Engineer: The target is S-adenosylmethionine decarboxylase from a viral metagenome, possibly one domain of it: MSVGKHIILDLYDVNNEILQSINTSTLYIFNDFIDHILKTANIHLLSKNIHFFDFNHENKKIDGAFTALYLLSESHLSIHTWPEKRYIAIDIFTCGNCNVEYIAQRFIDYFEPKNKKLTLLERGKYPK

The starting nanobody, numbered sequentially along its chain, is: EVQLVESGGGLVQAGGSLRLSCVASGITISDNILAWYRQPPGNERDWVATISETGTFLADSVKGRFTVSRDNAKNTLYLQMNSLEPEDTATYYCWDFNADIWGQGTLVTVSS

This is the structural model for those sequences.
Amino acid sequence: MSVGKHIILDLYDVNNEILQSINTSTLYIFNDFIDHILKTANIHLLSKNIHFFDFNHENKKIDGAFTALYLLSESHLSIHTWPEKRYIAIDIFTCGNCNVEYIAQRFIDYFEPKNKKLTLLERGKYPK
Amino acid sequence: EVQLVESGGGLVQAGGSLRLSCVASGITISDNILAWYRQPPGNERDWVATISETGTFLADSVKGRFTVSRDNAKNTLYLQMNSLEPEDTATYYCWDFNADIWGQGTLVTVSS
Repeated sequence: MSVGKHIILDLYDVNNEILQSINTSTLYIFNDFIDHILKTANIHLLSKNIHFFDFNHENKKIDGAFTALYLLSESHLSIHTWPEKRYIAIDIFTCGNCNVEYIAQRFIDYFEPKNKKLTLLERGKYPK
Repeated sequence: EVQLVESGGGLVQAGGSLRLSCVASGITISDNILAWYRQPPGNERDWVATISETGTFLADSVKGRFTVSRDNAKNTLYLQMNSLEPEDTATYYCWDFNADIWGQGTLVTVSS
């Protein structure tokens, strides 16, 4: 009997206009997107944090480079972005009766990747 | 109880100054991402300023006129507003991203 489902989601060739629109000035908009998908999936958010990386190696401001962690009552959601690579790494771990596939699809729809890798794991299942 | 309380709003002539305060209780705001937003009458909420561990950020419409700061010892976020224009008329809200709480707002009216 599993206690949860875990999706490891890799998004490649994302829409950088969308990704780079996520910065300190627009954080409220991105926050509303996350809150909406968690509420729709009936997932309770306990706390969160986000860190924006201001700049690359050549004194050029870079938007859309961040790391975020969301503590959920049953596990976590994490997001790490590399706009210079057009790549996003997402971990979605929730309870077994939570619709992690819905959440993964919302991120796919939002970032418009040209390619993706989705790995689904059951967690807490007793090994043979 | 966790809350943010704004104060310092009021009626001011164009060209004047106001300082808004946002006092936090029940949480410590040091190291948090804190922001000011404003909602003009009949319009959507607009971002004004953000302060984080890495610095301060201002909307283009207020650069050079507004300054955001915080006093960790007083657990308070500030917005210094100078050279106010009638277009700055709005209810101003503070927001703590990490705690995901909003204040109730303080009204600023700038008369011409």

Analyst: All structures and outcomes here come from computed predictions, not from measurements.

Engineer: The first round changes the binder's D to G at position 31 and F to W at position 57. How does it fare?

Analyst: It scores above the start and becomes the working design. The start has no reliable placement, whereas now W57 in CDR2 rests against target T24, and G31 in CDR1 grazes target N49. Either the larger ring or the removed charge could be helping.

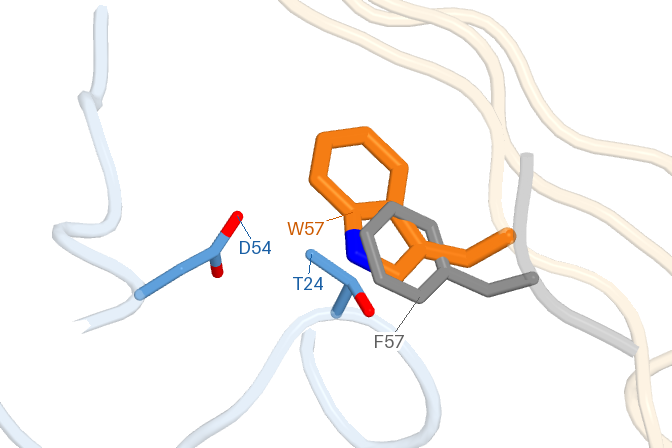
F to W at binder position 57 near target T24 and D54, with the old side chain gray, the new one orange and target residues blue. Dashes in these pictures mark polar contacts in a single prediction; the text follows the consensus of the predictions, so the two can differ.

Engineer: What about W to H at position 57 and W to T at position 95?

Analyst: That underperforms badly in silico, with no dependable binding mode. W57 meets target T24, while W95 in CDR3 covers L27, Y28 and N31 on a target helix. Both replacements are smaller and more polar, so lost packing is a plausible cause.

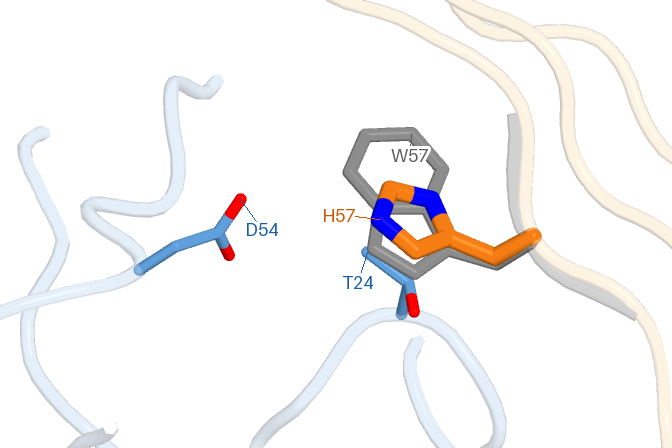
W to H at position 57 near target T24 and D54, with the variant laid onto the earlier pose.

Engineer: Suppose we take G to D at position 31, W to F at position 57 and A to Y at position 99.

Analyst: The result is a poorer predicted binder. It undoes the changes beside target N49 and T24 and enlarges A99, which has no consistent contact. Like the start, it cannot be placed reliably, so the tyrosine apparently does not compensate.

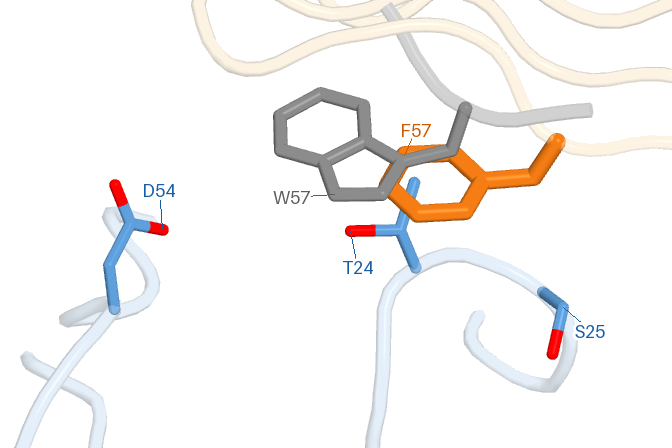
W to F at position 57, with target T24, S25 and D54.

Engineer: And G to D at position 31, T to Y at position 54 and F to W at position 97?

Analyst: This scores far below the working design, and its placement is uncertain. Binder T54 lies against target H51. F97 in CDR3 nestles among target L27, N31, K48, N49 and I50, with a backbone hydrogen bond to K48. Tryptophan may overfill that space, though the other changes could be responsible.

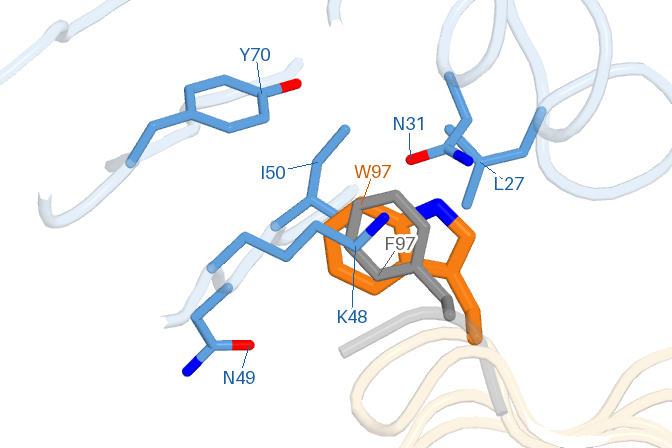
F to W at position 97 among target L27, N31, K48, N49, I50 and Y70.

Engineer: How do G to E at position 31 and D to G at position 100 do?

Analyst: They are greatly inferior by the score, leaving no credible pose. D100 in CDR3 hydrogen-bonds to target N31 and forms a salt bridge with K48, despite sitting near the like-charged D35. Glycine cannot supply those side-chain interactions, and glutamate adds bulk and charge near target N49. Either may hurt.

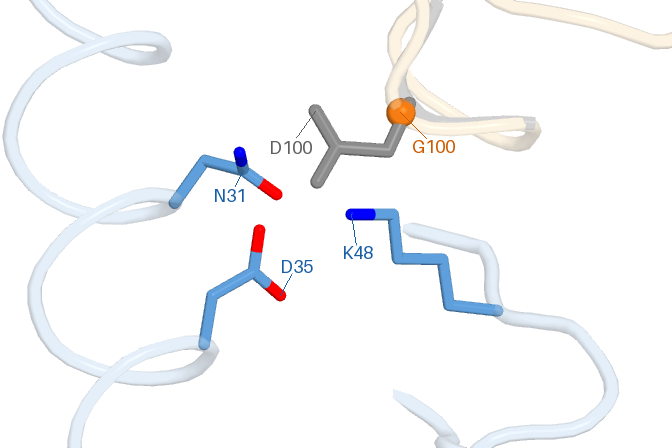
D to G at position 100 near target N31, D35 and K48, with the variant laid onto the earlier pose.

Engineer: Next is T to D at position 54 with N to L at position 98.

Analyst: The pair outperforms the working design by a wide margin in silico, and both changes are kept. Binder D54 retains the contact with target H51 and adds a hydrogen bond, a natural pairing of carboxylate and histidine. L98 gives up hydrogen bonds to target N49 and the K48 backbone, and leans against K48 instead. Binder I33 shifts from target I50 to L27, and F97 gains a backbone hydrogen bond to target N31. Neither change can claim the gain alone.

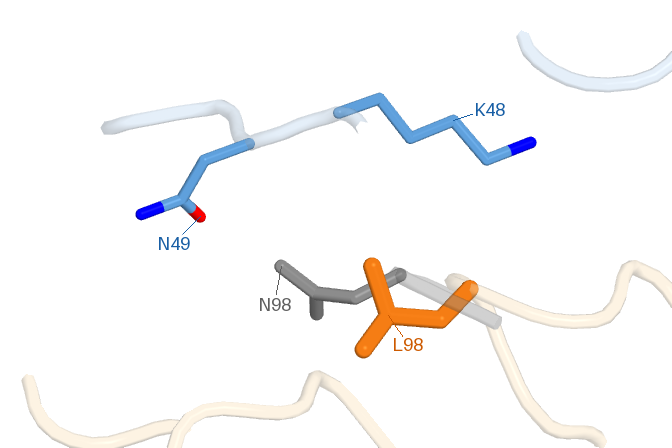
N to L at position 98 beside target K48 and N49.

Engineer: What happens with I to V at position 33 and D to N at position 100?

Analyst: It is a much poorer predicted binder, with no trustworthy placement. Valine may be too short to preserve I33's contact with target L27. D100 hydrogen-bonds to target N31 but lies near the acidic D32 and D35, so a neutral amide looks reasonable there. The two effects cannot be separated.

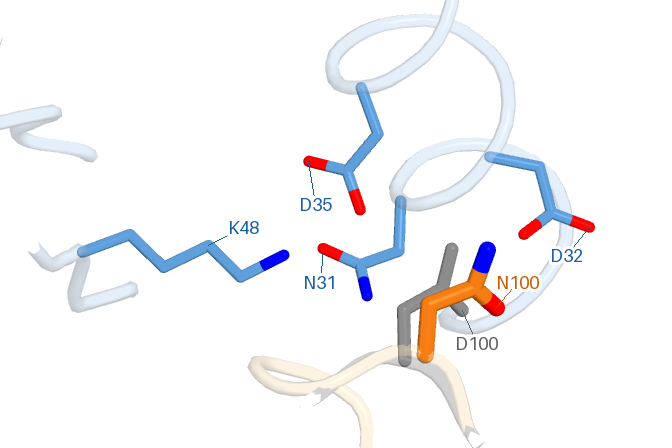
D to N at position 100 near target N31, D32, D35 and K48, with the variant laid onto the earlier pose.

Engineer: Consider N to D at position 32, S to D at position 52 and L to N at position 98.

Analyst: That variant scores far below the working design. Binder positions 32 and 52 make no lasting contact before or after. N98 hydrogen-bonds to target N49 and the K48 backbone, and D100 regains its salt bridge. However, I33 leaves target L27, binder D54 stops pressing against H51, and binder T50 loses its hydrogen bond to the T24 backbone. The new polar contacts seem not to cover those losses.

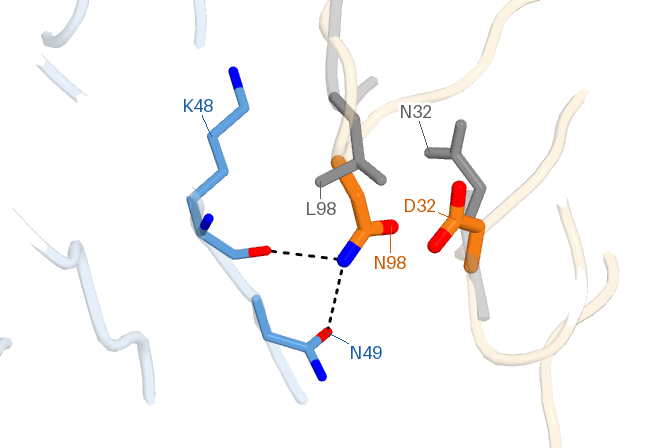
L to N at position 98 and N to D at position 32, with target K48 and N49.

Engineer: And W to F at position 57 with L to N at position 98?

Analyst: It underperforms in silico. Where W57 sits against target T24, F57 only brushes T24 and target D54. N98 trades leucine's packing for a hydrogen bond to the K48 backbone. Binder T50 also loses hold of T24, and I33 slides from target L27 to I50, suggesting a looser fit at that end of the site.

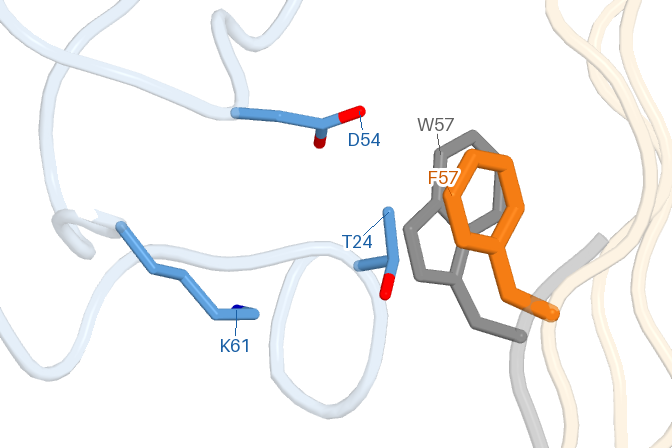
W to F at position 57 near target T24, D54 and K61.

Engineer: What does S to D at position 52 with L to N at position 98 give?

Analyst: A design that is far inferior by the score. N98 again bonds to target K48 and N49, and the D100 salt bridge returns, but binder D54 loses H51 altogether and F97 loses its backbone bond to target N31. D52 has no stable target contact. Both variants carrying it disturb the H51 contact, so an acid this close to binder D54 may unsettle CDR2.

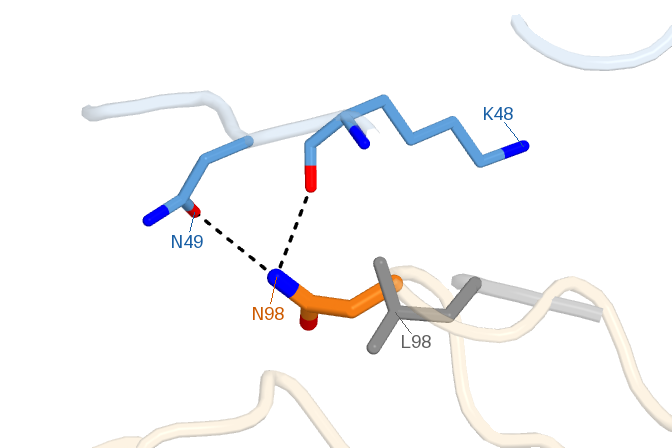
L to N at position 98, with target K48 and N49.

Engineer: Now take L to N at position 34, L to N at position 98 and D to N at position 100.

Analyst: This is a better predicted binder and becomes the working design. N100 hydrogen-bonds to target N31, D32 and D35 and fits closely against N31 and D35. Unlike aspartate, its amide can donate hydrogen bonds to those acids without repulsion. N98 only skims target K48, and position 34 stays out of contact. Position 100 is the likeliest source of the gain, though that change scores poorly alongside V33 and is not isolated here.

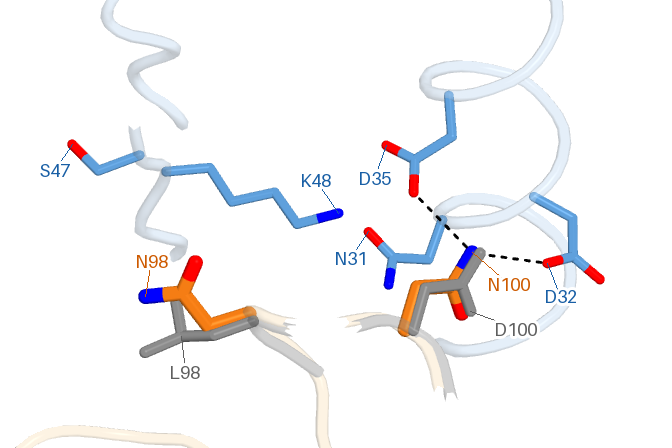
D to N at position 100 and L to N at position 98, with target N31, D32, D35, S47 and K48.

Engineer: How about F to Y at position 97 and N to D at position 100?

Analyst: The score falls far below the working design's, and no clear pose remains. Tyrosine adds a hydroxyl to the ring lodged by target L27 and I50, while aspartate restores a negative charge beside target D32 and D35. Either could be costly.

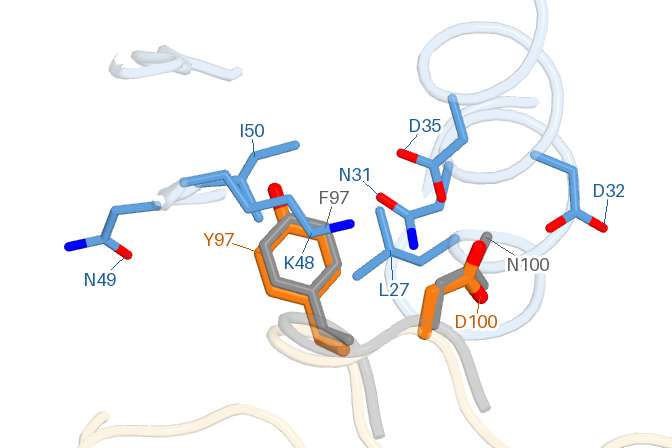
F to Y at position 97 and N to D at position 100, with target L27, N31, D32, D35, K48, N49 and I50.

Engineer: And D to L at position 54 with F to Y at position 97?

Analyst: That also underperforms heavily in silico and cannot be placed with confidence. Leucine's side chain cannot hydrogen-bond to target H51 as aspartate does. Y97 appears in both of these variants, suggesting that the space by target L27 and I50 resists a hydroxyl, although each carries another suspect change.

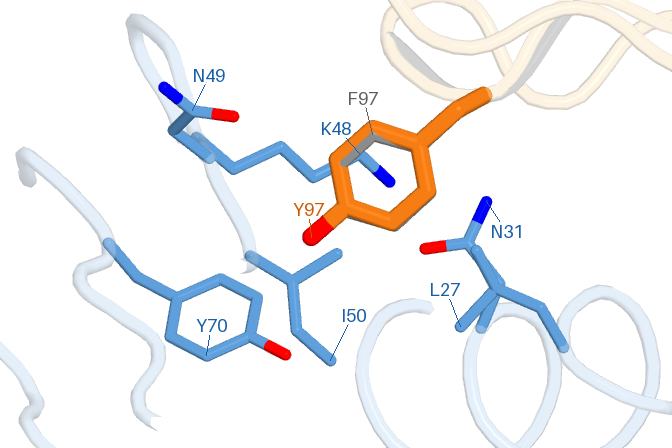
F to Y at position 97 among target L27, N31, K48, N49, I50 and Y70, with the variant laid onto the earlier pose.

Engineer: What of I to G at position 33 and N to D at position 98?

Analyst: They make a far poorer predicted binder, with an unresolved pose. Glycine removes the side chain that meets target L27. N98 has only a light contact with target K48, and any attraction between aspartate and that lysine does not rescue the pair.

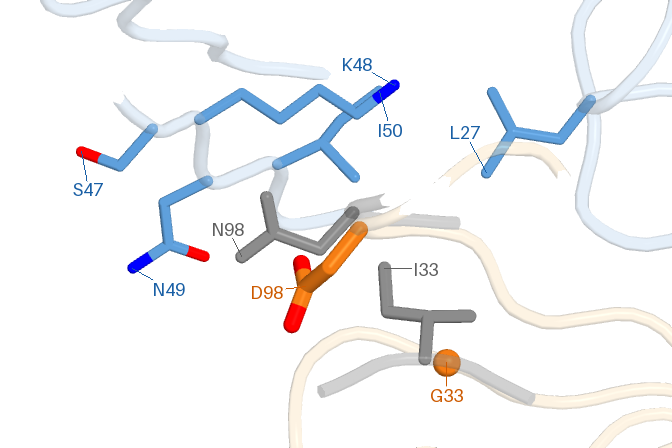
I to G at position 33 and N to D at position 98, with target L27, S47, K48, N49 and I50.

Engineer: Suppose N to D at position 98 comes with F to L at position 97.

Analyst: It scores far below the working design, and the nanobody docks differently. L97 now meets target E101, Q105 and L118, while D98 makes a backbone hydrogen bond to target K116. Leaving the site around target L27 and K48 suggests that the phenyl ring anchors the binder, though D98 may contribute to the move.

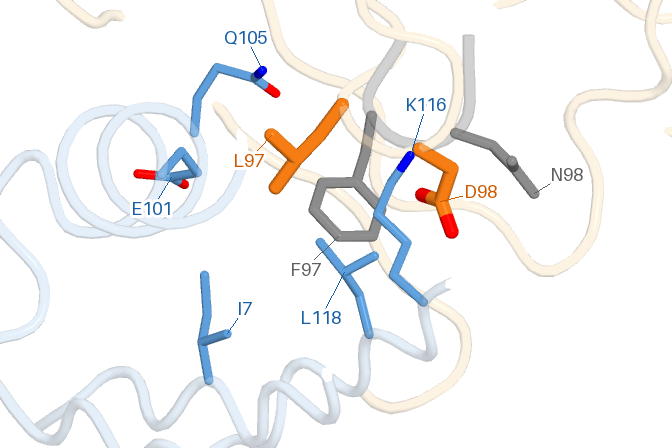
F to L at position 97 and N to D at position 98 near target I7, E101, Q105, K116 and L118, with the old binder laid onto the new pose.

Engineer: Then there is I to L at position 33, W to N at position 95 and F to E at position 97.

Analyst: The combination is greatly inferior by the score and has no convincing placement. All three original side chains contact target L27. Making both aromatics polar probably strips away the hydrophobic center of the interface, so this says little about L33 itself.

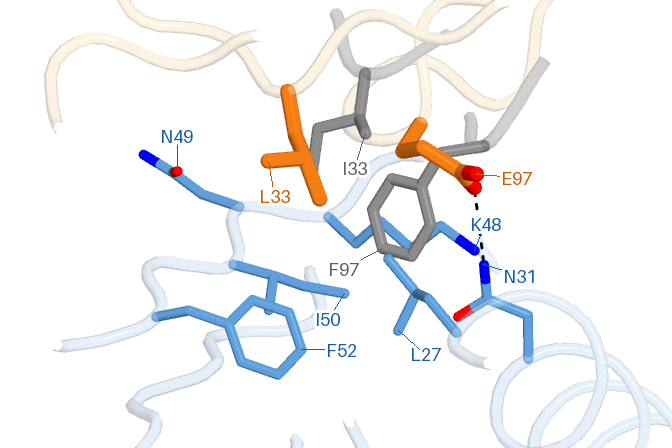
F to E at position 97 and I to L at position 33, with target L27, N31, K48, N49, I50 and F52.

Engineer: What about N to D at position 32 with W to F at position 57?

Analyst: This outperforms the working design in silico, and both changes stay. F57 preserves the contact with target T24, which binder W47 now joins. N98 gains a hydrogen bond to the target K48 backbone, while binder T50 loses its bond to the T24 backbone. Binder position 32 remains without a regular contact, so the contacts do not explain its role. Both changes appear in lower-scoring variants too, so their value seems to depend on context.

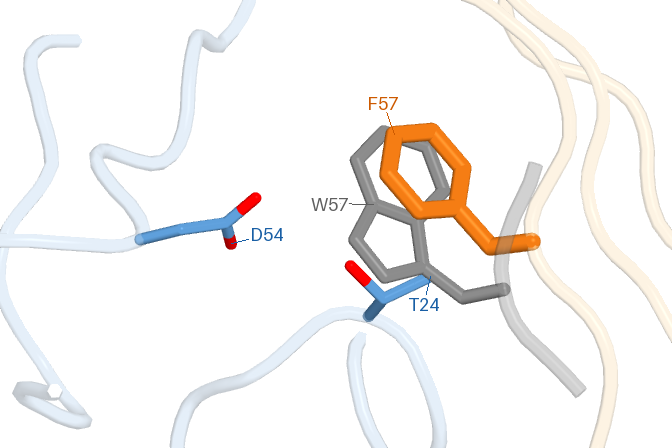
W to F at position 57 beside target T24 and D54.

Engineer: Which design is best overall?

Analyst: That last one, which scores far above the start and has a confidently predicted interface: EVQLVESGGGLVQAGGSLRLSCVASGITISGDINAWYRQPPGNERDWVATISEDGTFLADSVKGRFTVSRDNAKNTLYLQMNSLEPEDTATYYCWDFNANIWGQGTLVTVSS

It differs from the start at binder G31, D32, N34, D54 and N100.

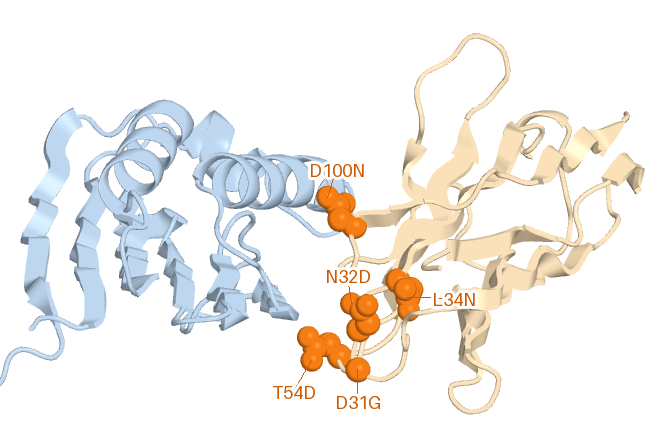
The final complex, with the target pale blue, the binder pale orange and side chains that differ from the start as orange spheres.

Engineer: So what does this target want from a binder?

Analyst: The predictions favor a hydrophobic center with polar edges. Binder I33, W95 and F97 gather around target L27, with F97 also reaching the K48 to I50 strand and making backbone hydrogen bonds to N31 and K48. Framework Y37 and W102 flank target Y28, while W47, T50 and an aromatic at 57 meet target T24. At the edges, they favor aspartate at 54 for target H51 and a neutral amide at 100 for target N31, D32 and D35. Asparagine or leucine at 98 can serve target K48, depending on the other changes.

They disfavor variants that shrink I33, make W95 polar, replace F97 or put an acid at 31, 52 or 98, although each of those changes comes with others and none is judged alone.